Reshaping a minibinder against a Pedobacter thioredoxin domain-containing protein

How can a small helical protein cover a greasy surface while also satisfying the charges and backbone groups around it? That is the problem posed by this site on a thioredoxin domain-containing protein from Pedobacter, which combines a leucine-rich helix with loops bearing both nonpolar and polar residues. The binder has 85 residues in three helices.

Target sequence: MKSSDLKILSLMLLLLFTSSVKGQLKAVSWKKISGITLQNKNGKNQNIAPTGLTVLVFLSPECPLCRNYIPVLNALQKKYTEVRIFGIFPGAAYTAKQISDFQNEYKVSFNMLIDRKKELTHHLKATTTPECILISKLGAIPYRGLIDNWASGLGQKRKVTTEKFLENAIDDVLNQRIPATSQTKPVGCLINDI

Starting binder: GKRLLRIFLRIAKEILRELSNSGEADEDDVEELQEMLQILEEKFDSDGGDPSALYYEDLEVFIEFLIELYIEVERRRRRRRRRRR

Here is the predicted structure of the unmutated complex.
Amino acid sequence: MKSSDLKILSLMLLLLFTSSVKGQLKAVSWKKISGITLQNKNGKNQNIAPTGLTVLVFLSPECPLCRNYIPVLNALQKKYTEVRIFGIFPGAAYTAKQISDFQNEYKVSFNMLIDRKKELTHHLKATTTPECILISKLGAIPYRGLIDNWASGLGQKRKVTTEKFLENAIDDVLNQRIPATSQTKPVGCLINDI
Amino acid sequence: GKRLLRIFLRIAKEILRELSNSGEADEDDVEELQEMLQILEEKFDSDGGDPSALYYEDLEVFIEFLIELYIEVERRRRRRRRRRR
Repeated sequence: MKSSDLKILSLMLLLLFTSSVKGQLKAVSWKKISGITLQNKNGKNQNIAPTGLTVLVFLSPECPLCRNYIPVLNALQKKYTEVRIFGIFPGAAYTAKQISDFQNEYKVSFNMLIDRKKELTHHLKATTTPECILISKLGAIPYRGLIDNWASGLGQKRKVTTEKFLENAIDDVLNQRIPATSQTKPVGCLINDI
Repeated sequence: GKRLLRIFLRIAKEILRELSNSGEADEDDVEELQEMLQILEEKFDSDGGDPSALYYEDLEVFIEFLIELYIEVERRRRRRRRRRR
């Protein structure tokens, strides 16, 4: 047995120890995410670089819940200037002009990118718009799911939001804490051809 | 403790160096792991006392990716040895 095999076994034992204490987080490779070419609102190719705490929010212009959440996402971007928020529009159905028109109509203040081939969508296993994924600089996913609990489904909305899942997760991570809720089941419009 | 964690970081660094020097590991994967290790070492050396819970979550991500790369390289080595026979 190689010396390297013994070293790998010791690291596997460390994983067992830490995983049993902290619960399970999903993770992604930033190298793989950064290698996926997306399209911006000007029709140019753009990739997402791993420069810091990042929020990816899967959106559709024709989804009413997505439209209603734009003001919430704008406020989060304003409150947390060190966090990068990207709206991800899955599929080839959307042109750069349609996304630019959406930005102007709904006053979107965060970055918007088209995932024309759904490569990022499939890699992250996103199923729903809106669906958000919070990704650390190293690729941990401390939270994914609902933006908040305002909507209980299409056509049903609370009078008062009682759980701000995404905001609380951002705040926890920025303060070196693990979010109390690491995953929720997204509600909204299904992403076609999943 | 912090002493045990330093030992594990050193072990991981040695494995990553071996994978890098072998020329058999994907260069993009090695580069990604080297960058992750640098971030973890910088956080470890910074003032601030004991590592946070979030630090351990980031460490787990790094170690899982390192182990995956090691296994992939060993699988490729086994395939090459079989073809030479």

All structures and binding changes described here are computed predictions, not experimental observations. Each candidate carries substitutions in the binder and is compared with the current lead, initially the starting design.

1. Following F8I, I39E and L54M, the complex shows greatly improved predicted binding. In the second helix, Glu39 keeps isoleucine's contacts with target Lys137 and Leu138 and adds a salt bridge to the lysine. In the third, Met54 still rests against target Val173 and Gln176, now with a backbone-to-backbone hydrogen bond to the latter. Ile8, in the first helix, only grazes leucines that phenylalanine covered. The new polar links plausibly outweigh that loss, though no substitution can be credited alone. This candidate becomes the current lead.

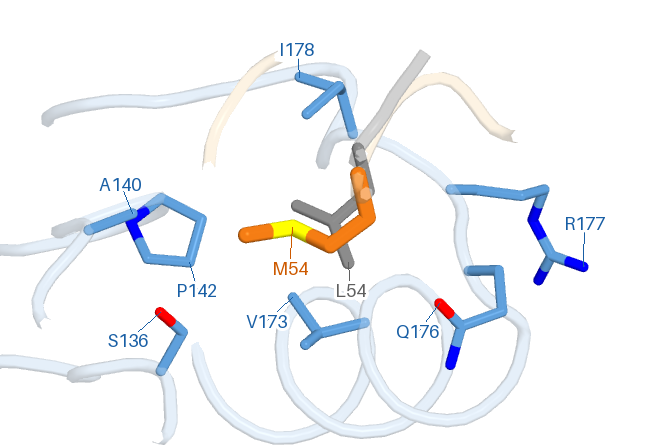
L54M near target Val173 and Gln176, with the old side chain gray, the new one orange and target residues blue. In every panel, a dashed line is a polar contact in that particular model; the description keeps to bonds found in a majority of the models.

2. The way I read the prediction, E32Q with F65W is a large loss for binding. Binder Glu32 hydrogen-bonds to target Ser29 and the backbone of Trp30 and Lys31, whereas Gln32 merely brushes Trp30. The bulkier Trp65 leaves target Val28 for Lys31, keeping Ser29, and may crowd the same loop. Neither substitution is kept.

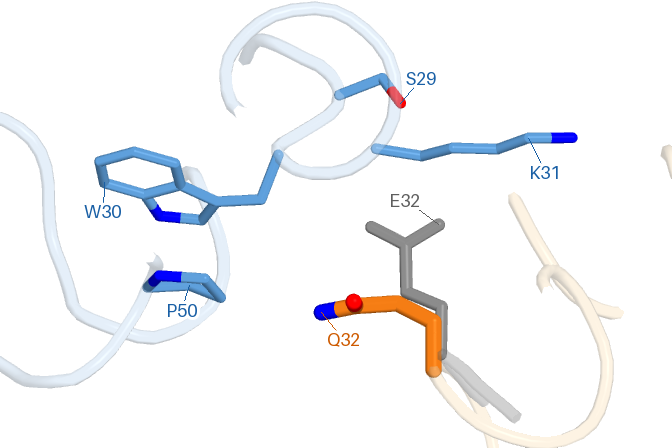
E32Q beside target Ser29, Trp30 and Lys31.

3. The thing to know about E18K and Y70F is that they are predicted to leave the interaction about the same. Binder Glu18 hardly reaches the target, and Lys18 finds no stable partner. Without the hydroxyl, Phe70 loses a hydrogen bond to target Asp5 but lies against Asp5 and Leu9 as the binder shifts. These contacts appear replaceable, and the current lead stays.

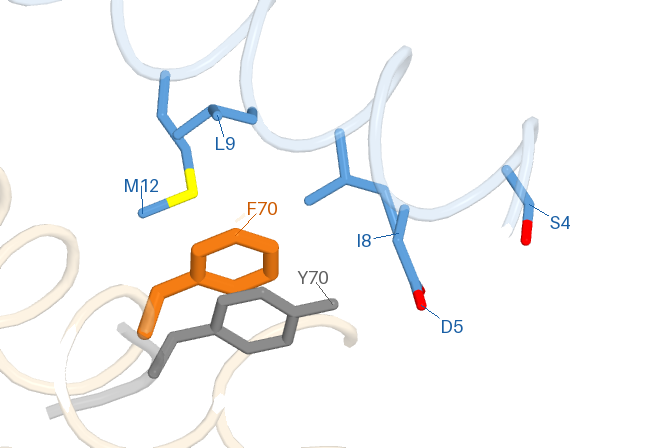
Y70F among target Ser4, Asp5, Ile8 and Leu9.

4. With M54K, I67T and Y70W, the modelled complex seems far more loosely bound. The binder cannot be placed reliably, so its new contacts are unknown. Lysine may put a charge against target Val173, and threonine may poorly replace Ile67 among target Ile8, Leu11, Met12 and Leu15. Tryptophan also enlarges position 70. All three are dropped.

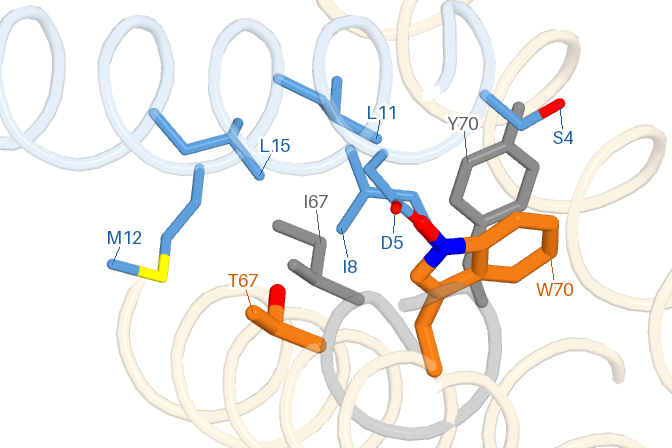
Y70W and I67T, with target Asp5, Ile8, Leu11, Met12 and Leu15.

5. D26F and F65I leave the binder's predicted hold looser than the current lead's. Binder position 26 lies in a loop and makes no lasting target contact as either residue. Ile65 keeps target Ser29 but loses Val28, suggesting that the phenyl ring spans this stretch better. The pair is set aside.

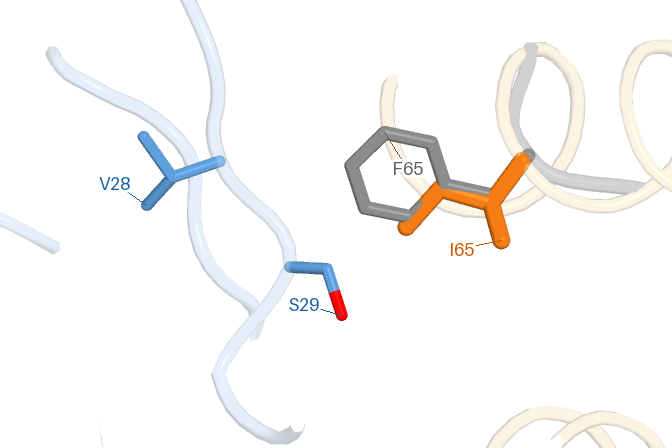
F65I next to target Val28 and Ser29.

6. In our computational screen, E14D, M54E and E57D are predicted to weaken binding sharply. No trustworthy arrangement emerges, leaving only conjecture. The shorter aspartates might fall short of target Lys7 at position 14 and Ile178 at position 57, while Glu54 would bring charge to methionine's nonpolar contact. The current lead stands.

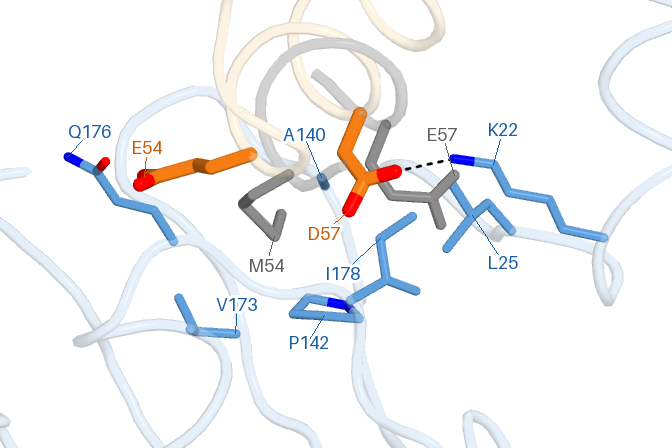
M54E and E57D, with target Leu25, Val173, Gln176 and Ile178.

7. Following E32Q and E60A, the complex shows essentially unchanged predicted binding. Gln32 holds target Ser29 and Lys31 this time but lacks glutamate's backbone hydrogen bonds. Ala60 gives up a hydrogen bond to target Thr18 and meets Val21, while the binder shifts to bring its Leu5 and Ile8 onto target Phe17. Gains and losses may cancel, and neither substitution advances from this candidate.

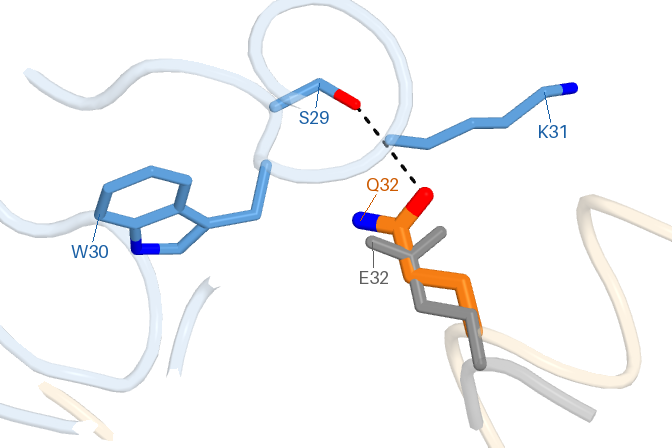
E32Q with target Ser29, Trp30 and Lys31.

8. As I see the computed result, I8V with M54I is a major loss for binding. Binder Val8 touches target Leu14. Ile54 actually reaches more target residues, adding Arg177 and Ile178, but the backbone hydrogen bond to Gln176 disappears. Branching close to the backbone may disturb that pairing, although the valine could also contribute. Both are discarded.

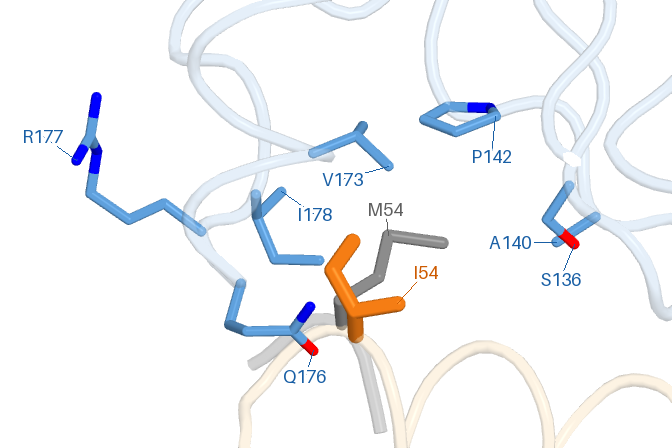
M54I among target Val173, Gln176, Arg177 and Ile178.

9. What matters about I11L and E60A is that they are predicted to strengthen the interaction. Binder Leu11 trades target Lys7 and Leu11 for Leu13, and Ala60 nestles against target Thr18 and Val21. The binder shifts, again setting its Leu5 and Ile8 on target Phe17 and giving up Glu14's salt bridge to target Lys7. A small nonpolar residue at 60 may let the helices settle together, and unlike candidate 7, this one retains Glu32. It becomes the current lead.

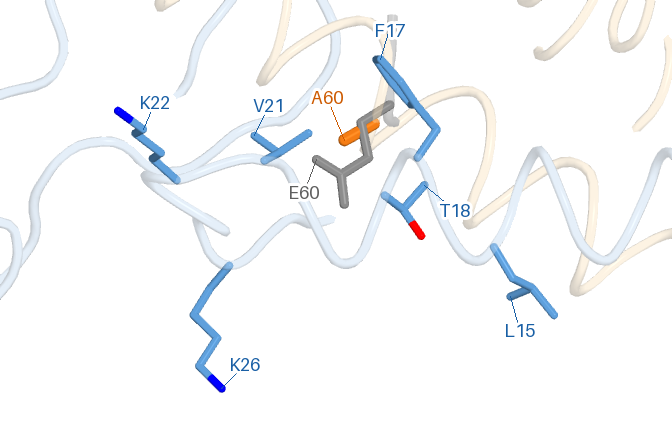
E60A near target Leu15, Phe17, Thr18 and Val21.

10. With E32A, D58N and L66F, the predicted complex seems more loosely bound. Ala32 forfeits all of glutamate's contacts with the target loop. Asn58 preserves aspartate's hydrogen bond to target Ser136 and its contact with Leu138, and Phe66 reaches target Leu11. Position 32 is therefore the likeliest cause, though untested alone. None is retained.

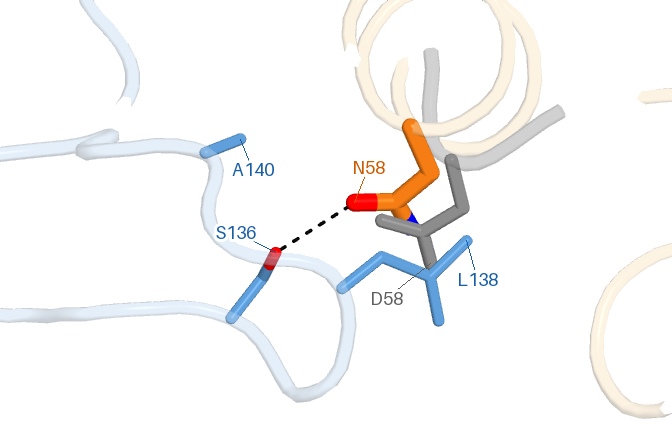
D58N beside target Ser136 and Leu138.

11. I8H, E32N and S52Q loosen the binder's modelled hold relative to the current lead. His8 keeps target Leu14 and Phe17 as neighbors but offers them a more polar ring. The shorter Asn32 touches target Lys31 without the hydrogen bonds, and Gln52, in a binder loop, loses serine's hydrogen bond to target Gln176. Contact survives, apparently with poorer chemistry, and the current lead remains.

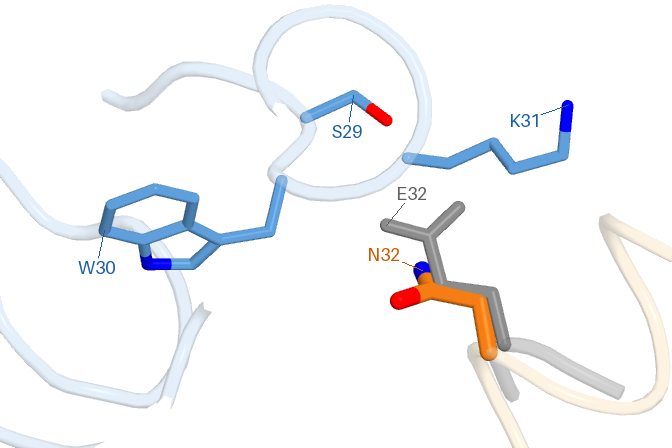
E32N alongside target Ser29, Trp30 and Lys31.

12. Our screen predicts that Y56A, I63M and F65T weaken binding. Ala56 no longer reaches target Phe17, and Thr65 abandons target Val28 and Ser29. Met63 exchanges target Phe17 and Thr18 for Leu11 and Leu15 as the binder shifts, and binder Leu5 and Ile8 also leave Phe17. Uncovering that aromatic ring is probably costly. These substitutions go no further.

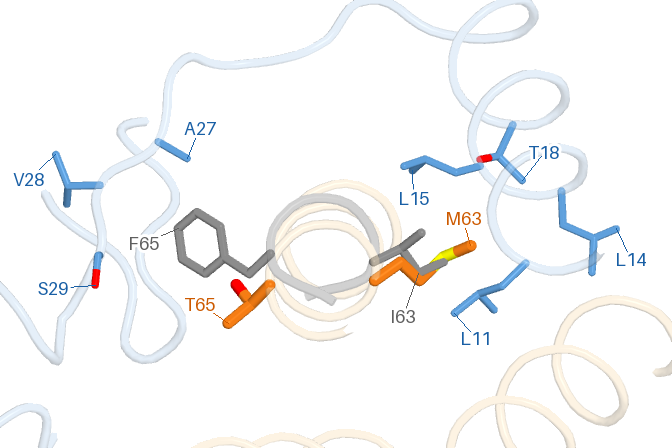
I63M and F65T, with target Leu11, Leu14, Leu15, Val28 and Ser29.

13. Following E57W, D58S and A60Y, the complex shows impaired predicted binding. Trp57 spreads over target Leu25, Ala140, Ile141, Pro142 and Ile178, replacing glutamate's several backbone hydrogen bonds with one to Lys26. Ser58 loses the bond to target Ser136, and Tyr60 leaves target Thr18 and Val21 for Leu15 and Leu25. Binder Leu5 and Ile8 again lose target Phe17, perhaps because the large rings prop the helices apart. The current lead is kept.

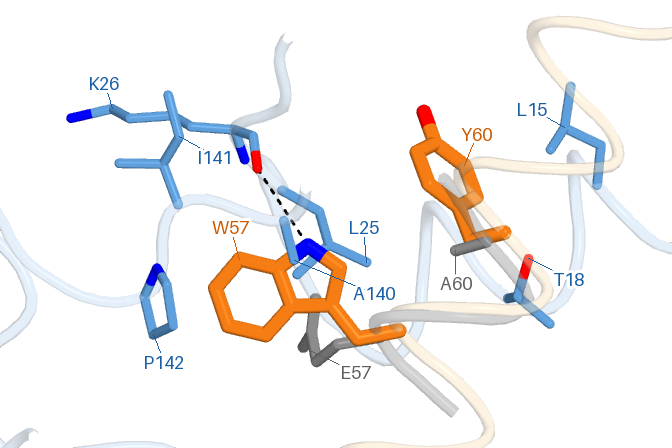
E57W and A60Y among target Leu15, Leu25, Ala140 and Pro142.

14. The way I see it, A53Q, E57L and I63V are a predicted gain for binding. Gln53 pairs its backbone with target Gln176, lies along Arg177 and Ile178, and hydrogen-bonds to the backbone of Ile178. Leu57 sacrifices glutamate's hydrogen bonds but sits among target Leu25, Ala140 and Ile178, a nonpolar setting that should suit it. Val63 keeps target Leu14, Phe17 and Thr18. The three share the credit and pass into the new current lead.

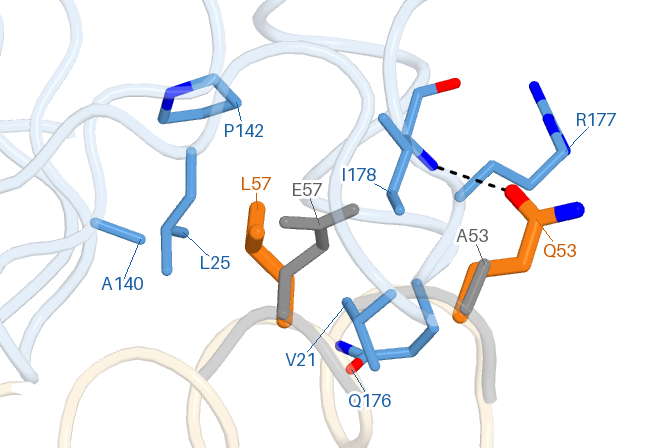
E57L and A53Q, with target Leu25, Ala140, Gln176, Arg177 and Ile178.

15. The point about L4M, E32Y and F62V is that they are predicted to weaken the interaction greatly. Met4 and Val62 gain contacts with target Phe17 and Leu138, respectively. However, Tyr32 only leans on target Trp30, with none of glutamate's hydrogen bonds, and binder Glu31 loses its salt bridge to target Lys31, though binder Asp29 forms one. The extra nonpolar contact seems poor compensation, and the candidate is rejected.

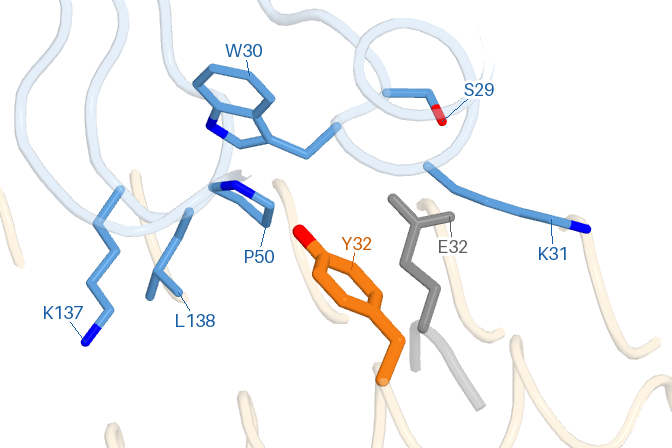
E32Y near target Ser29, Trp30 and Lys31.

The best design overall is candidate 14, carrying F8I, I11L, I39E, A53Q, L54M, E57L, E60A and I63V. It is predicted to bind far better than the starting design, with a confidently modelled interface.

Final binder: GKRLLRIILRLAKEILRELSNSGEADEDDVEELQEMLQELEEKFDSDGGDPSQMYYLDLAVFVEFLIELYIEVERRRRRRRRRRR

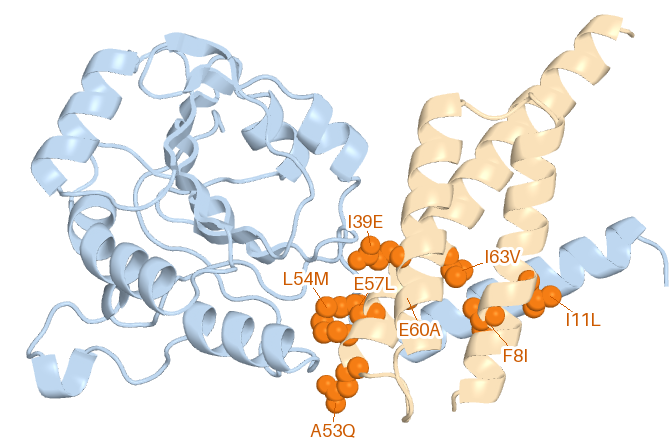
The whole final complex, with the target pale blue, the binder pale orange and side chains that differ from the start as orange spheres.

What does this target want? The predictions favor nonpolar cover for target Leu14, Phe17 and Val21, supplied by binder Leu5, Ile8, Tyr56, Val63 and a small Ala60. They favor a medium aliphatic residue at 57, between target Leu25 and Ile178, and phenylalanine at 65, across target Val28 and Ser29.

Around that core, they favor well-placed polar partners: Glu32 for target Ser29 and the adjoining backbone, Glu39 for target Lys137, a hydrogen-bonding side chain at 58 for target Ser136, and Gln53 with Met54 along target Gln176 to Ile178.

Since substitutions always come in groups, the cautions are inferences. The predictions argue against charge or branching near the backbone at 54, bulky rings at 57 and 60 together, and replacing Glu32 or Phe65. Additional contacts do not necessarily repay a lost hydrogen bond or an uncovered hydrophobic patch.